Researcher: The surface this nanobody covers on its target, the eukaryotic dynein light chain roadblock, consists of an exposed loop and a neighbouring helical face.

Target sequence: MAEVEETLKRIQSHKGVIGTMVVNAEGIPIRTTLDNSTTVQYAAVLHQLTVKAKSTVRDIDPQNDLTFLRIRSKKHEIMVAPDKEYLLIAIQNPCE

Starting nanobody: QVQLVESGGGLVQAGGSLRLSCAASGSSVRFYYYGWYRQAPGKQRDFLAVIGRKGSTFYADSVKGRFTISRDNAKNTAYLQMNSLKVEDTAVYYCAALTSNDDGRTYWGQGTQVTVSS

Predicted structure:
């Protein structure tokens, strides 16, 4: 948890970062900088997507592991970094 | 077809307690997450609590310490224990559930009225 808190501090200090959250292995938020309703919605859907992404990477190469997932949309870029049993999630303005 | 049915609402005096239930029926579909929300007249629907399949919980600050979400996976049922009720807790309370299906669909109940009198 101390490692996660240090990482969250660095991420939140970067320009363009709108919010961050930490999600546990069940997809339930444990830390957030966003409002509760947004946090719960994002955590649920991003956790489900990340589980599928992990299995996809391993299905292609069983000796490989997902380390980072980036989702760029019209309004936002969402980054998901698995860290042990947690997901570190950041939402930011799109990068050019 | 999946249905969520809330029950346990009613009239209660301030300071009192009430336990809501949310029963899922009509399918063998398993839910990964249950949530409780509420909506007072003229206001947007507010998040209250969510519980994962293994029992992890997350609460809105406004109800933390007073409300407890729980679930019984064998009965496909979620509960919301509400203690130290206040007049401002008066609202229609909704259960929501997220399935483990590929489409990730969220299901909502019809709601149950909770009225807290002073």
């Amino acid at each position: 948890m101390a490692e996660v808190e240090e990482t969250l501090k660095r991420i939140q200090s970067h320009k363009g970062v709108i919010g961050t959250m930490v999600v546990n292995a069940e997809g339930i938020p444990i830390r957030t900088t966003l409002d509760n309703s947004t946090t719960v919605q994002y955590a649920a859907v991003l956790h489900q997507l990340t589980v599928k992404a992990k299995s996809t990477v391993r299905d292609i190469d069983p000796q490989n592991d997902l380390t980072f997932l980036r989702i760029r949309s019209k309004k936002h870029e969402i980054m998901v970094a698995p860290d042990k049993e947690y997901l570190l999630i950041a939402i930011q303005n799109p990068c050019e | 077809q999946v249905q969520l049915v809330e029950s346990g609402g009613g009239l209660v005096q301030a300071g009192g307690s009430l336990r809501l239930s949310c029963a899922a029926s009509g399918s063998s579909v398993r839910f990964y997450y249950y949530g409780w929300y509420r909506q007072a007249p003229g206001k947007q629907r507010d998040f209250l609590a969510v519980i994962g399949r293994k029992g992890s919980t997350f609460y809105a600050d406004s109800v933390k310490g007073r409300f407890t979400i729980s679930r019984d996976n064998a009965k496909n049922t979620a509960y919301l224990q509400m203690n130290s009720l206040k007049v401002e807790d008066t609202a229609v309370y909704y259960c929501a559930a997220l399935t483990s299906n590929d489409d990730g669909r969220t299901y909502w109940g019809q709601g149950t009225q909770v009225t807290v009198s002073s």

How do they meet?

Modeller: These structures and outcomes all come from prediction, and no binding is measured. Numbering runs sequentially along each chain, without an antibody scheme. The binder's CDR2 hydrogen bonds to target loop residues N24 and E26. Its F47, V50 and F58 gather around target V40 on the helix, while its Y32 and Y33 reach target Q48 and A44. This design is our first reference.

Researcher: Does K to R at position 54, in CDR2, make a stronger or weaker candidate?

Modeller: Neither; it seems equivalent in the prediction. Both long, positive residues lie against target E26 and hydrogen bond to it through their backbone. The reference stays.

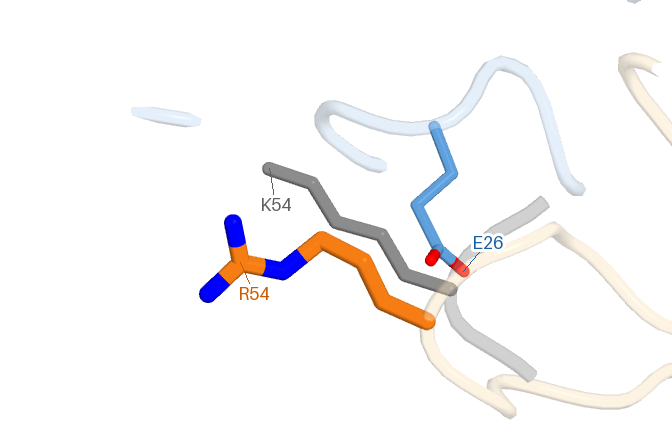
K to R at position 54 beside target E26, with the old side chain gray, the new one orange and the target blue. In every panel, a dashed line is a polar contact in that particular model; the description keeps to bonds found in a majority of the models.

Researcher: What is the effect of combining Y to A at position 32, S to L at 56, F to Y at 58 and L to Y at 98?

Modeller: Strongly negative, by prediction, with no reliable placement on the target. Leucine cannot make the side-chain hydrogen bonds that binder S56 offers target N24 and E26, and alanine removes the ring against target Q48. Either could matter, but the four mutations cannot be separated.

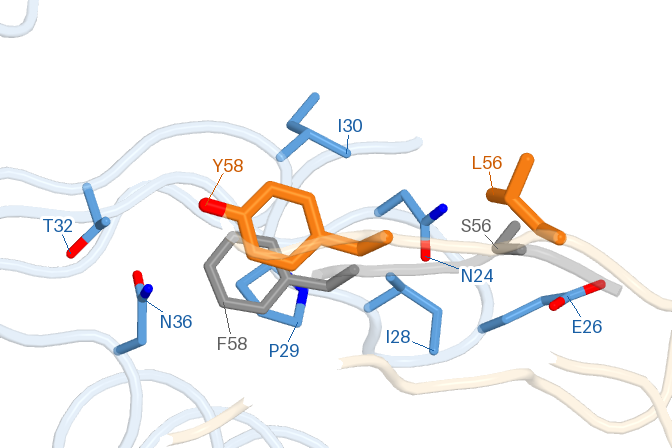
F to Y at position 58 and S to L at 56, near target N24, E26, P29 and N36.

Researcher: Where does a mutant with Y to W at position 33, S to D at 56, T to I at 57 and F to Q at 58 land?

Modeller: Far below the reference, and the model cannot settle on a binding mode. Aspartate at 56 would bring negative charge near target E26, and glutamine at 58 gives up the ring against target P29 and V40. Both are plausible causes, though neither is isolated.

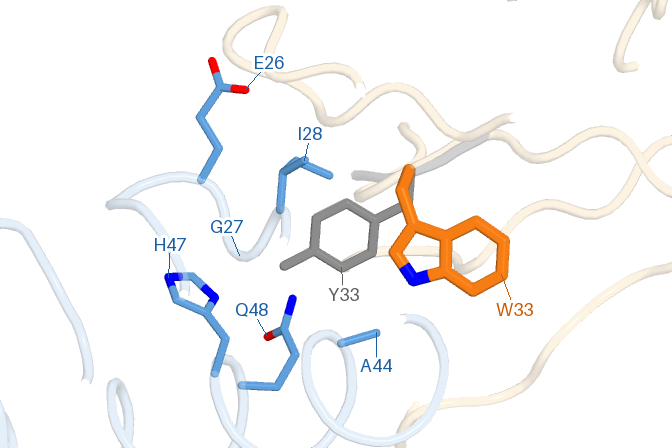
Y to W at position 33, superimposed on the reference pose near target G27, I28 and A44.

Researcher: Is F to L at position 58, alone, likely to strengthen binding?

Modeller: No, it is predicted to weaken it. Phenylalanine spans target P29, N36 and V40, whereas leucine keeps only P29. Being hydrophobic is apparently insufficient: the broad ring seems needed to bridge loop and helix.

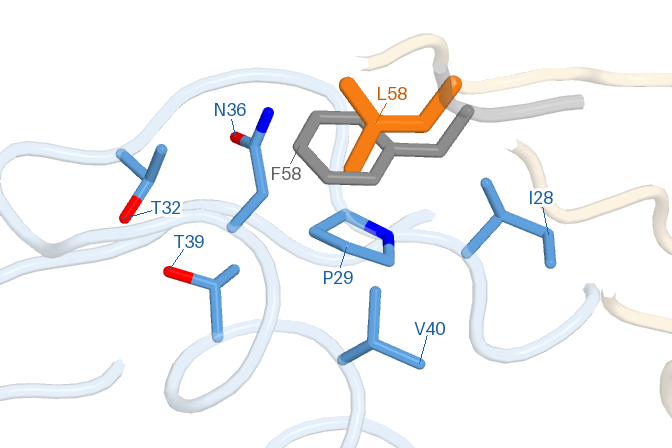
F to L at position 58, near target P29, N36 and V40.

Researcher: How would you categorise Y to S at position 33, in CDR1?

Modeller: Affinity-neutral, as modelled. Tyrosine rests on target G27, I28 and A44, while serine only grazes E26 and I28. Binder Y32, G55 and S56 lose contacts too. Those losses don't explain the unchanged outcome, but the ring appears dispensable. We keep the reference.

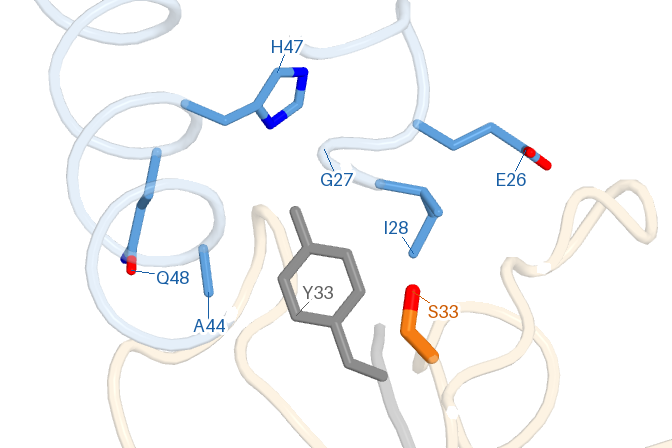
Y to S at position 33, near target E26, G27, I28 and A44.

Researcher: Do V to D at position 50 and S to Q at 56 give a stronger or weaker candidate?

Modeller: Much weaker, it seems, with no dependable predicted complex. Aspartate puts a charge where valine meets hydrophobic target V40, and glutamine may be too long for serine's hydrogen bonds to the loop. Either could be responsible.

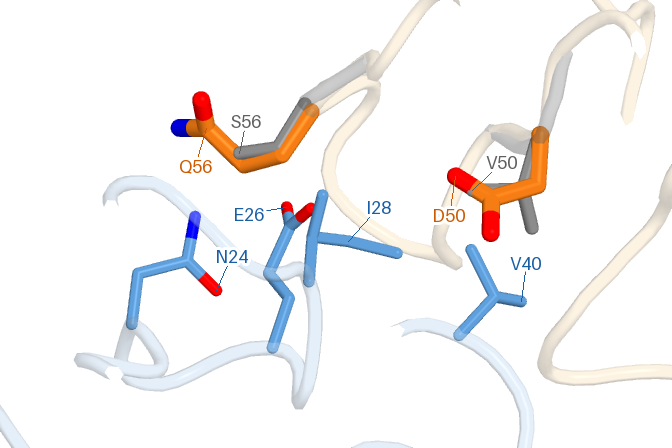
S to Q at position 56 and V to D at 50, overlaid on the reference pose near target N24, E26 and V40.

Researcher: What about Y to S at both positions 32 and 33, S to H at 56 and Y to L at 59?

Modeller: The predicted effect is negative. Both CDR1 rings lose their packing, histidine drops the hydrogen bonds to target N24 and E26, and binder V50 leaves target V40. New backbone bonds, including binder L59 to target N36, apparently don't compensate. The mutation at 33 is neutral alone, so suspicion falls on the others or the combination.

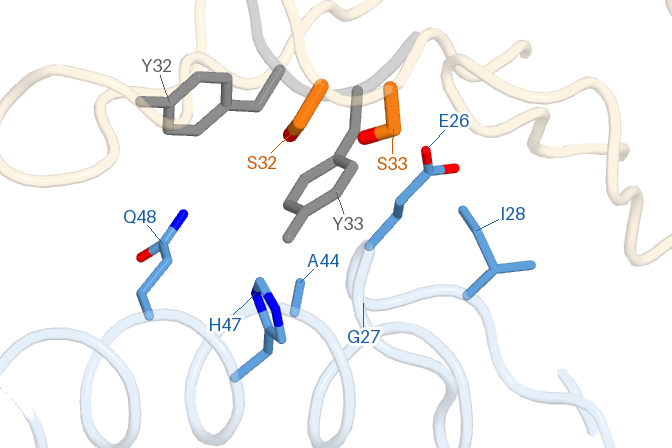
Y to S at positions 33 and 32, near target E26, I28, A44 and Q48.

Researcher: Where does S to I at position 100, in CDR3, land?

Modeller: Above the reference in the prediction, and it becomes the new one. Serine has no lasting contact, whereas isoleucine sits against target Q48. Covering that helical surface with a branched hydrophobic group probably outweighs losing the contacts of binder Y32 with target Q48 and binder G55 with target E26.

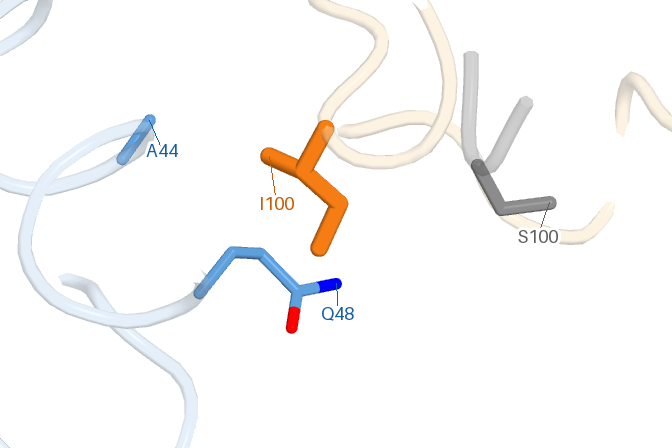
S to I at position 100 near target A44 and Q48, with the old binder overlaid on the new pose.

Researcher: Are Y to N at position 33 and R to Y at 53 likely to strengthen binding?

Modeller: Yes, the model suggests so, and both join the reference. Asparagine sheds the ring's packing but keeps a hydrogen bond that Y33 now makes to the backbone of target E26. Tyrosine at 53 lies against E26 and bonds to it through its backbone, where arginine scarcely reaches. Binder G55 also regains its bond to E26. A better fit around the loop may explain the gain, but neither mutation can claim it alone.

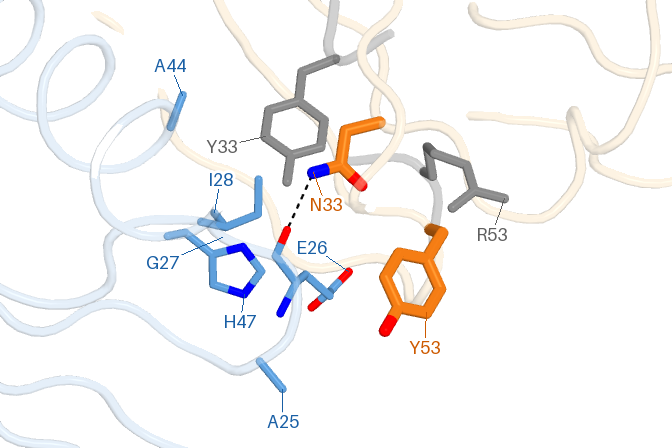
Y to N at position 33 and R to Y at 53, near target A25, E26 and I28.

Researcher: How would you categorise S to R at position 56 with L to F at 98?

Modeller: Sharply affinity-reducing, by prediction. Arginine lies on target I28 and I30 without serine's hydrogen bonds to N24 and E26, so opposite charge alone seems no substitute. Phenylalanine only brushes target A44 and Q48, losing leucine's packing on Q48. Both losses may contribute.

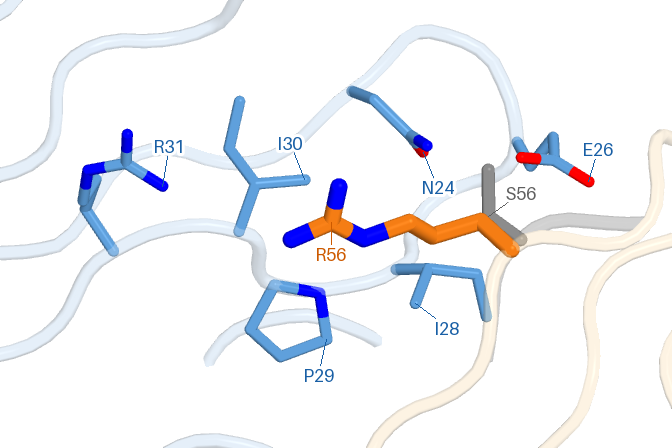
S to R at position 56, near target N24, E26, I28 and I30.

Researcher: Is a mutant with G to R at position 52 and I to R at 100 stronger or weaker?

Modeller: Far weaker, the model suggests, and its placement is uncertain. Binder G52 sits close to target E26 and I28, perhaps leaving no room for arginine. The other mutation puts a charge where isoleucine now rests on target H47.

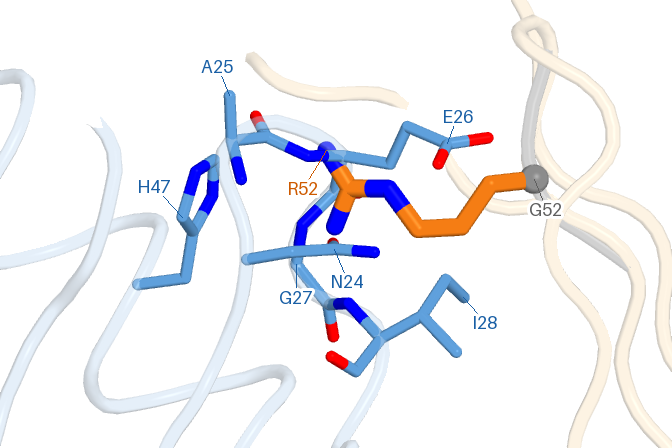
G to R at position 52, superimposed on the reference pose near target E26 and I28.

Researcher: What effect does K to R at position 54 have on the current reference?

Modeller: Neutral again, as predicted here. The contacts with target E26 persist, and binder F47 picks up target S37 without evident benefit. Lysine stays.

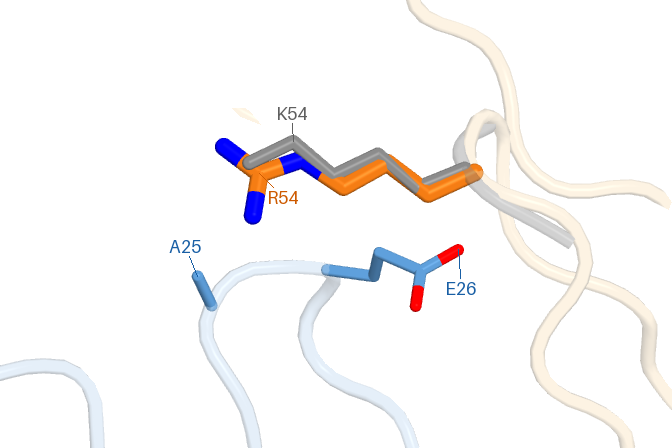
K to R at position 54, near target A25 and E26.

Researcher: Where do G to K at both positions 52 and 55, T to V at 99 and G to R at 104 land together?

Modeller: Far below the reference, without a trustworthy predicted pose. Binder G55 and T99 normally make backbone bonds to target E26 and Q48. Replacing three glycines with long, charged residues could crowd the interface or distort these loops, but the culprit is unresolved.

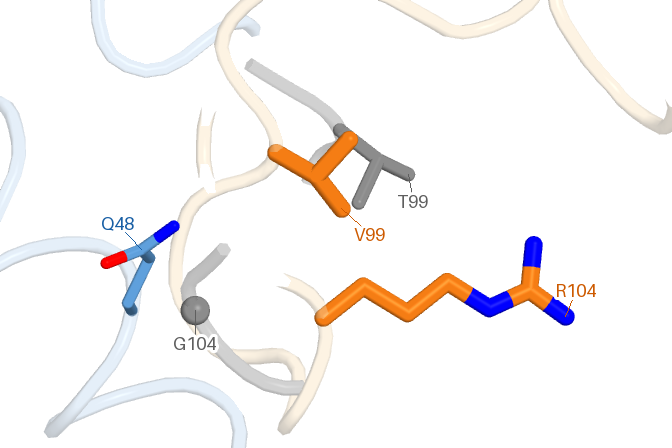
G to R at position 104 and T to V at 99, overlaid on the reference pose near target Q48.

Researcher: Is D to E at position 103 likely to strengthen binding?

Modeller: No, it is predicted to be about neutral. Aspartate has no stable contact, and the longer glutamate merely skims target Q48, so this CDR3 position seems peripheral. The reference stands.

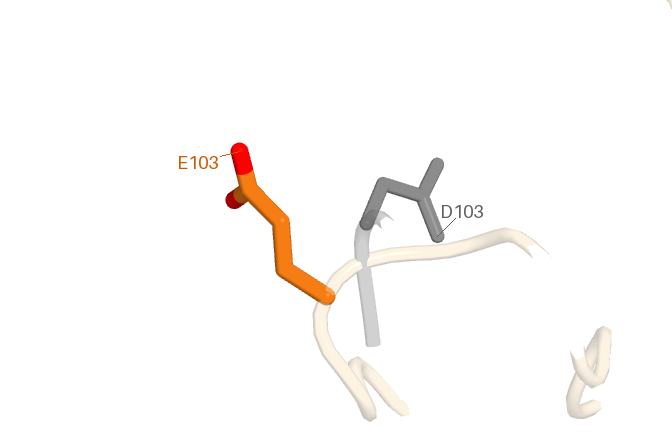
D to E at position 103, with no target residue close enough to show.

Researcher: And the category for T to S at position 99?

Modeller: Affinity-neutral, as computed, so threonine stays. Both residues bond to target Q48 through their backbone, which presumably makes threonine's methyl group unimportant.

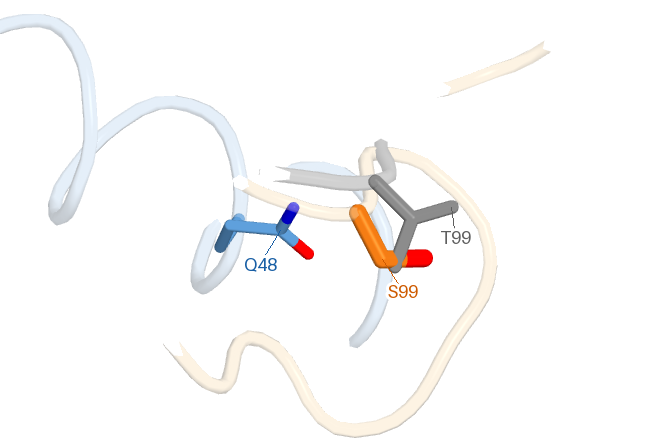
T to S at position 99, beside target Q48.

Researcher: Do K to R at position 54, Y to T at 59, L to Y at 98 and D to P at 102 make a stronger or weaker candidate?

Modeller: Stronger, it seems from the prediction, and all four are kept. Proline reaches target V51 and K52, where aspartate has no regular contact. Tyrosine at 98 trades target Q48 for A44, while position 59 loses its backbone bond to target N36 and binder D61 gains one. Arginine at 54 is neutral alone. Wider coverage of the helix is a plausible reason, though unproven.

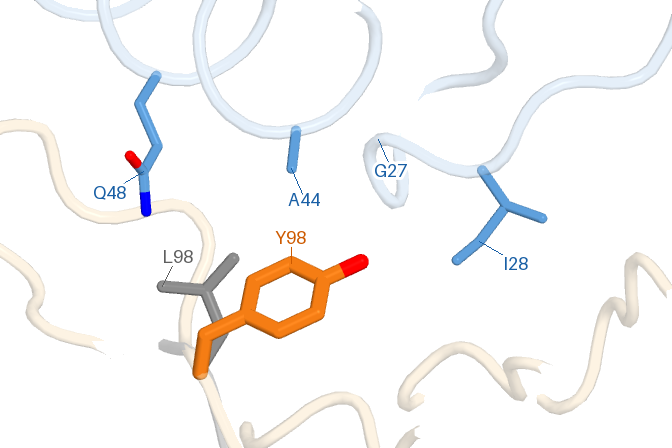
L to Y at position 98, near target I28, A44 and Q48.

Researcher: Which design is best overall?

Modeller: That mutant, which is predicted to be far better than the start and has a confidently modelled interface.

Its sequence: QVQLVESGGGLVQAGGSLRLSCAASGSSVRFYNYGWYRQAPGKQRDFLAVIGYRGSTFTADSVKGRFTISRDNAKNTAYLQMNSLKVEDTAVYYCAAYTINPDGRTYWGQGTQVTVSS

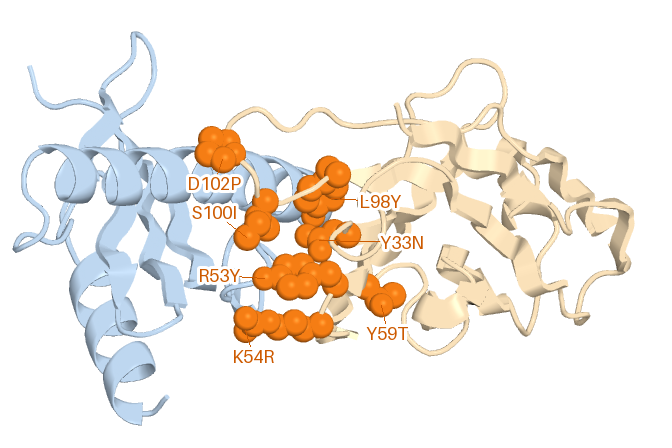
The final complex, with the target pale blue, the binder pale orange and side chains that differ from the start as orange spheres.

Researcher: So what does this target want from a binder?

Modeller: The predictions favor hydrogen bonds at its loop and packing along its helix. Target E26 is held by binder N33, the backbone of positions 53 to 55, and a small polar S56, which also bonds to target N24. Position 54 accepts lysine or arginine.

Binder F58 supplies a broad ring between target P29 and V40, flanked by hydrophobic F47 and V50. In CDR3, the predictions favor hydrophobic I100 near target H47, in a design that also has Y98 on target A44, a backbone bond from position 99 to target Q48, and P102 on target V51 and K52.

They argue against shrinking F58 to leucine. Replacing S56, adding charge at 50 or 100, and enlarging glycines 52 and 55 also look risky, although that evidence comes only from combined mutations.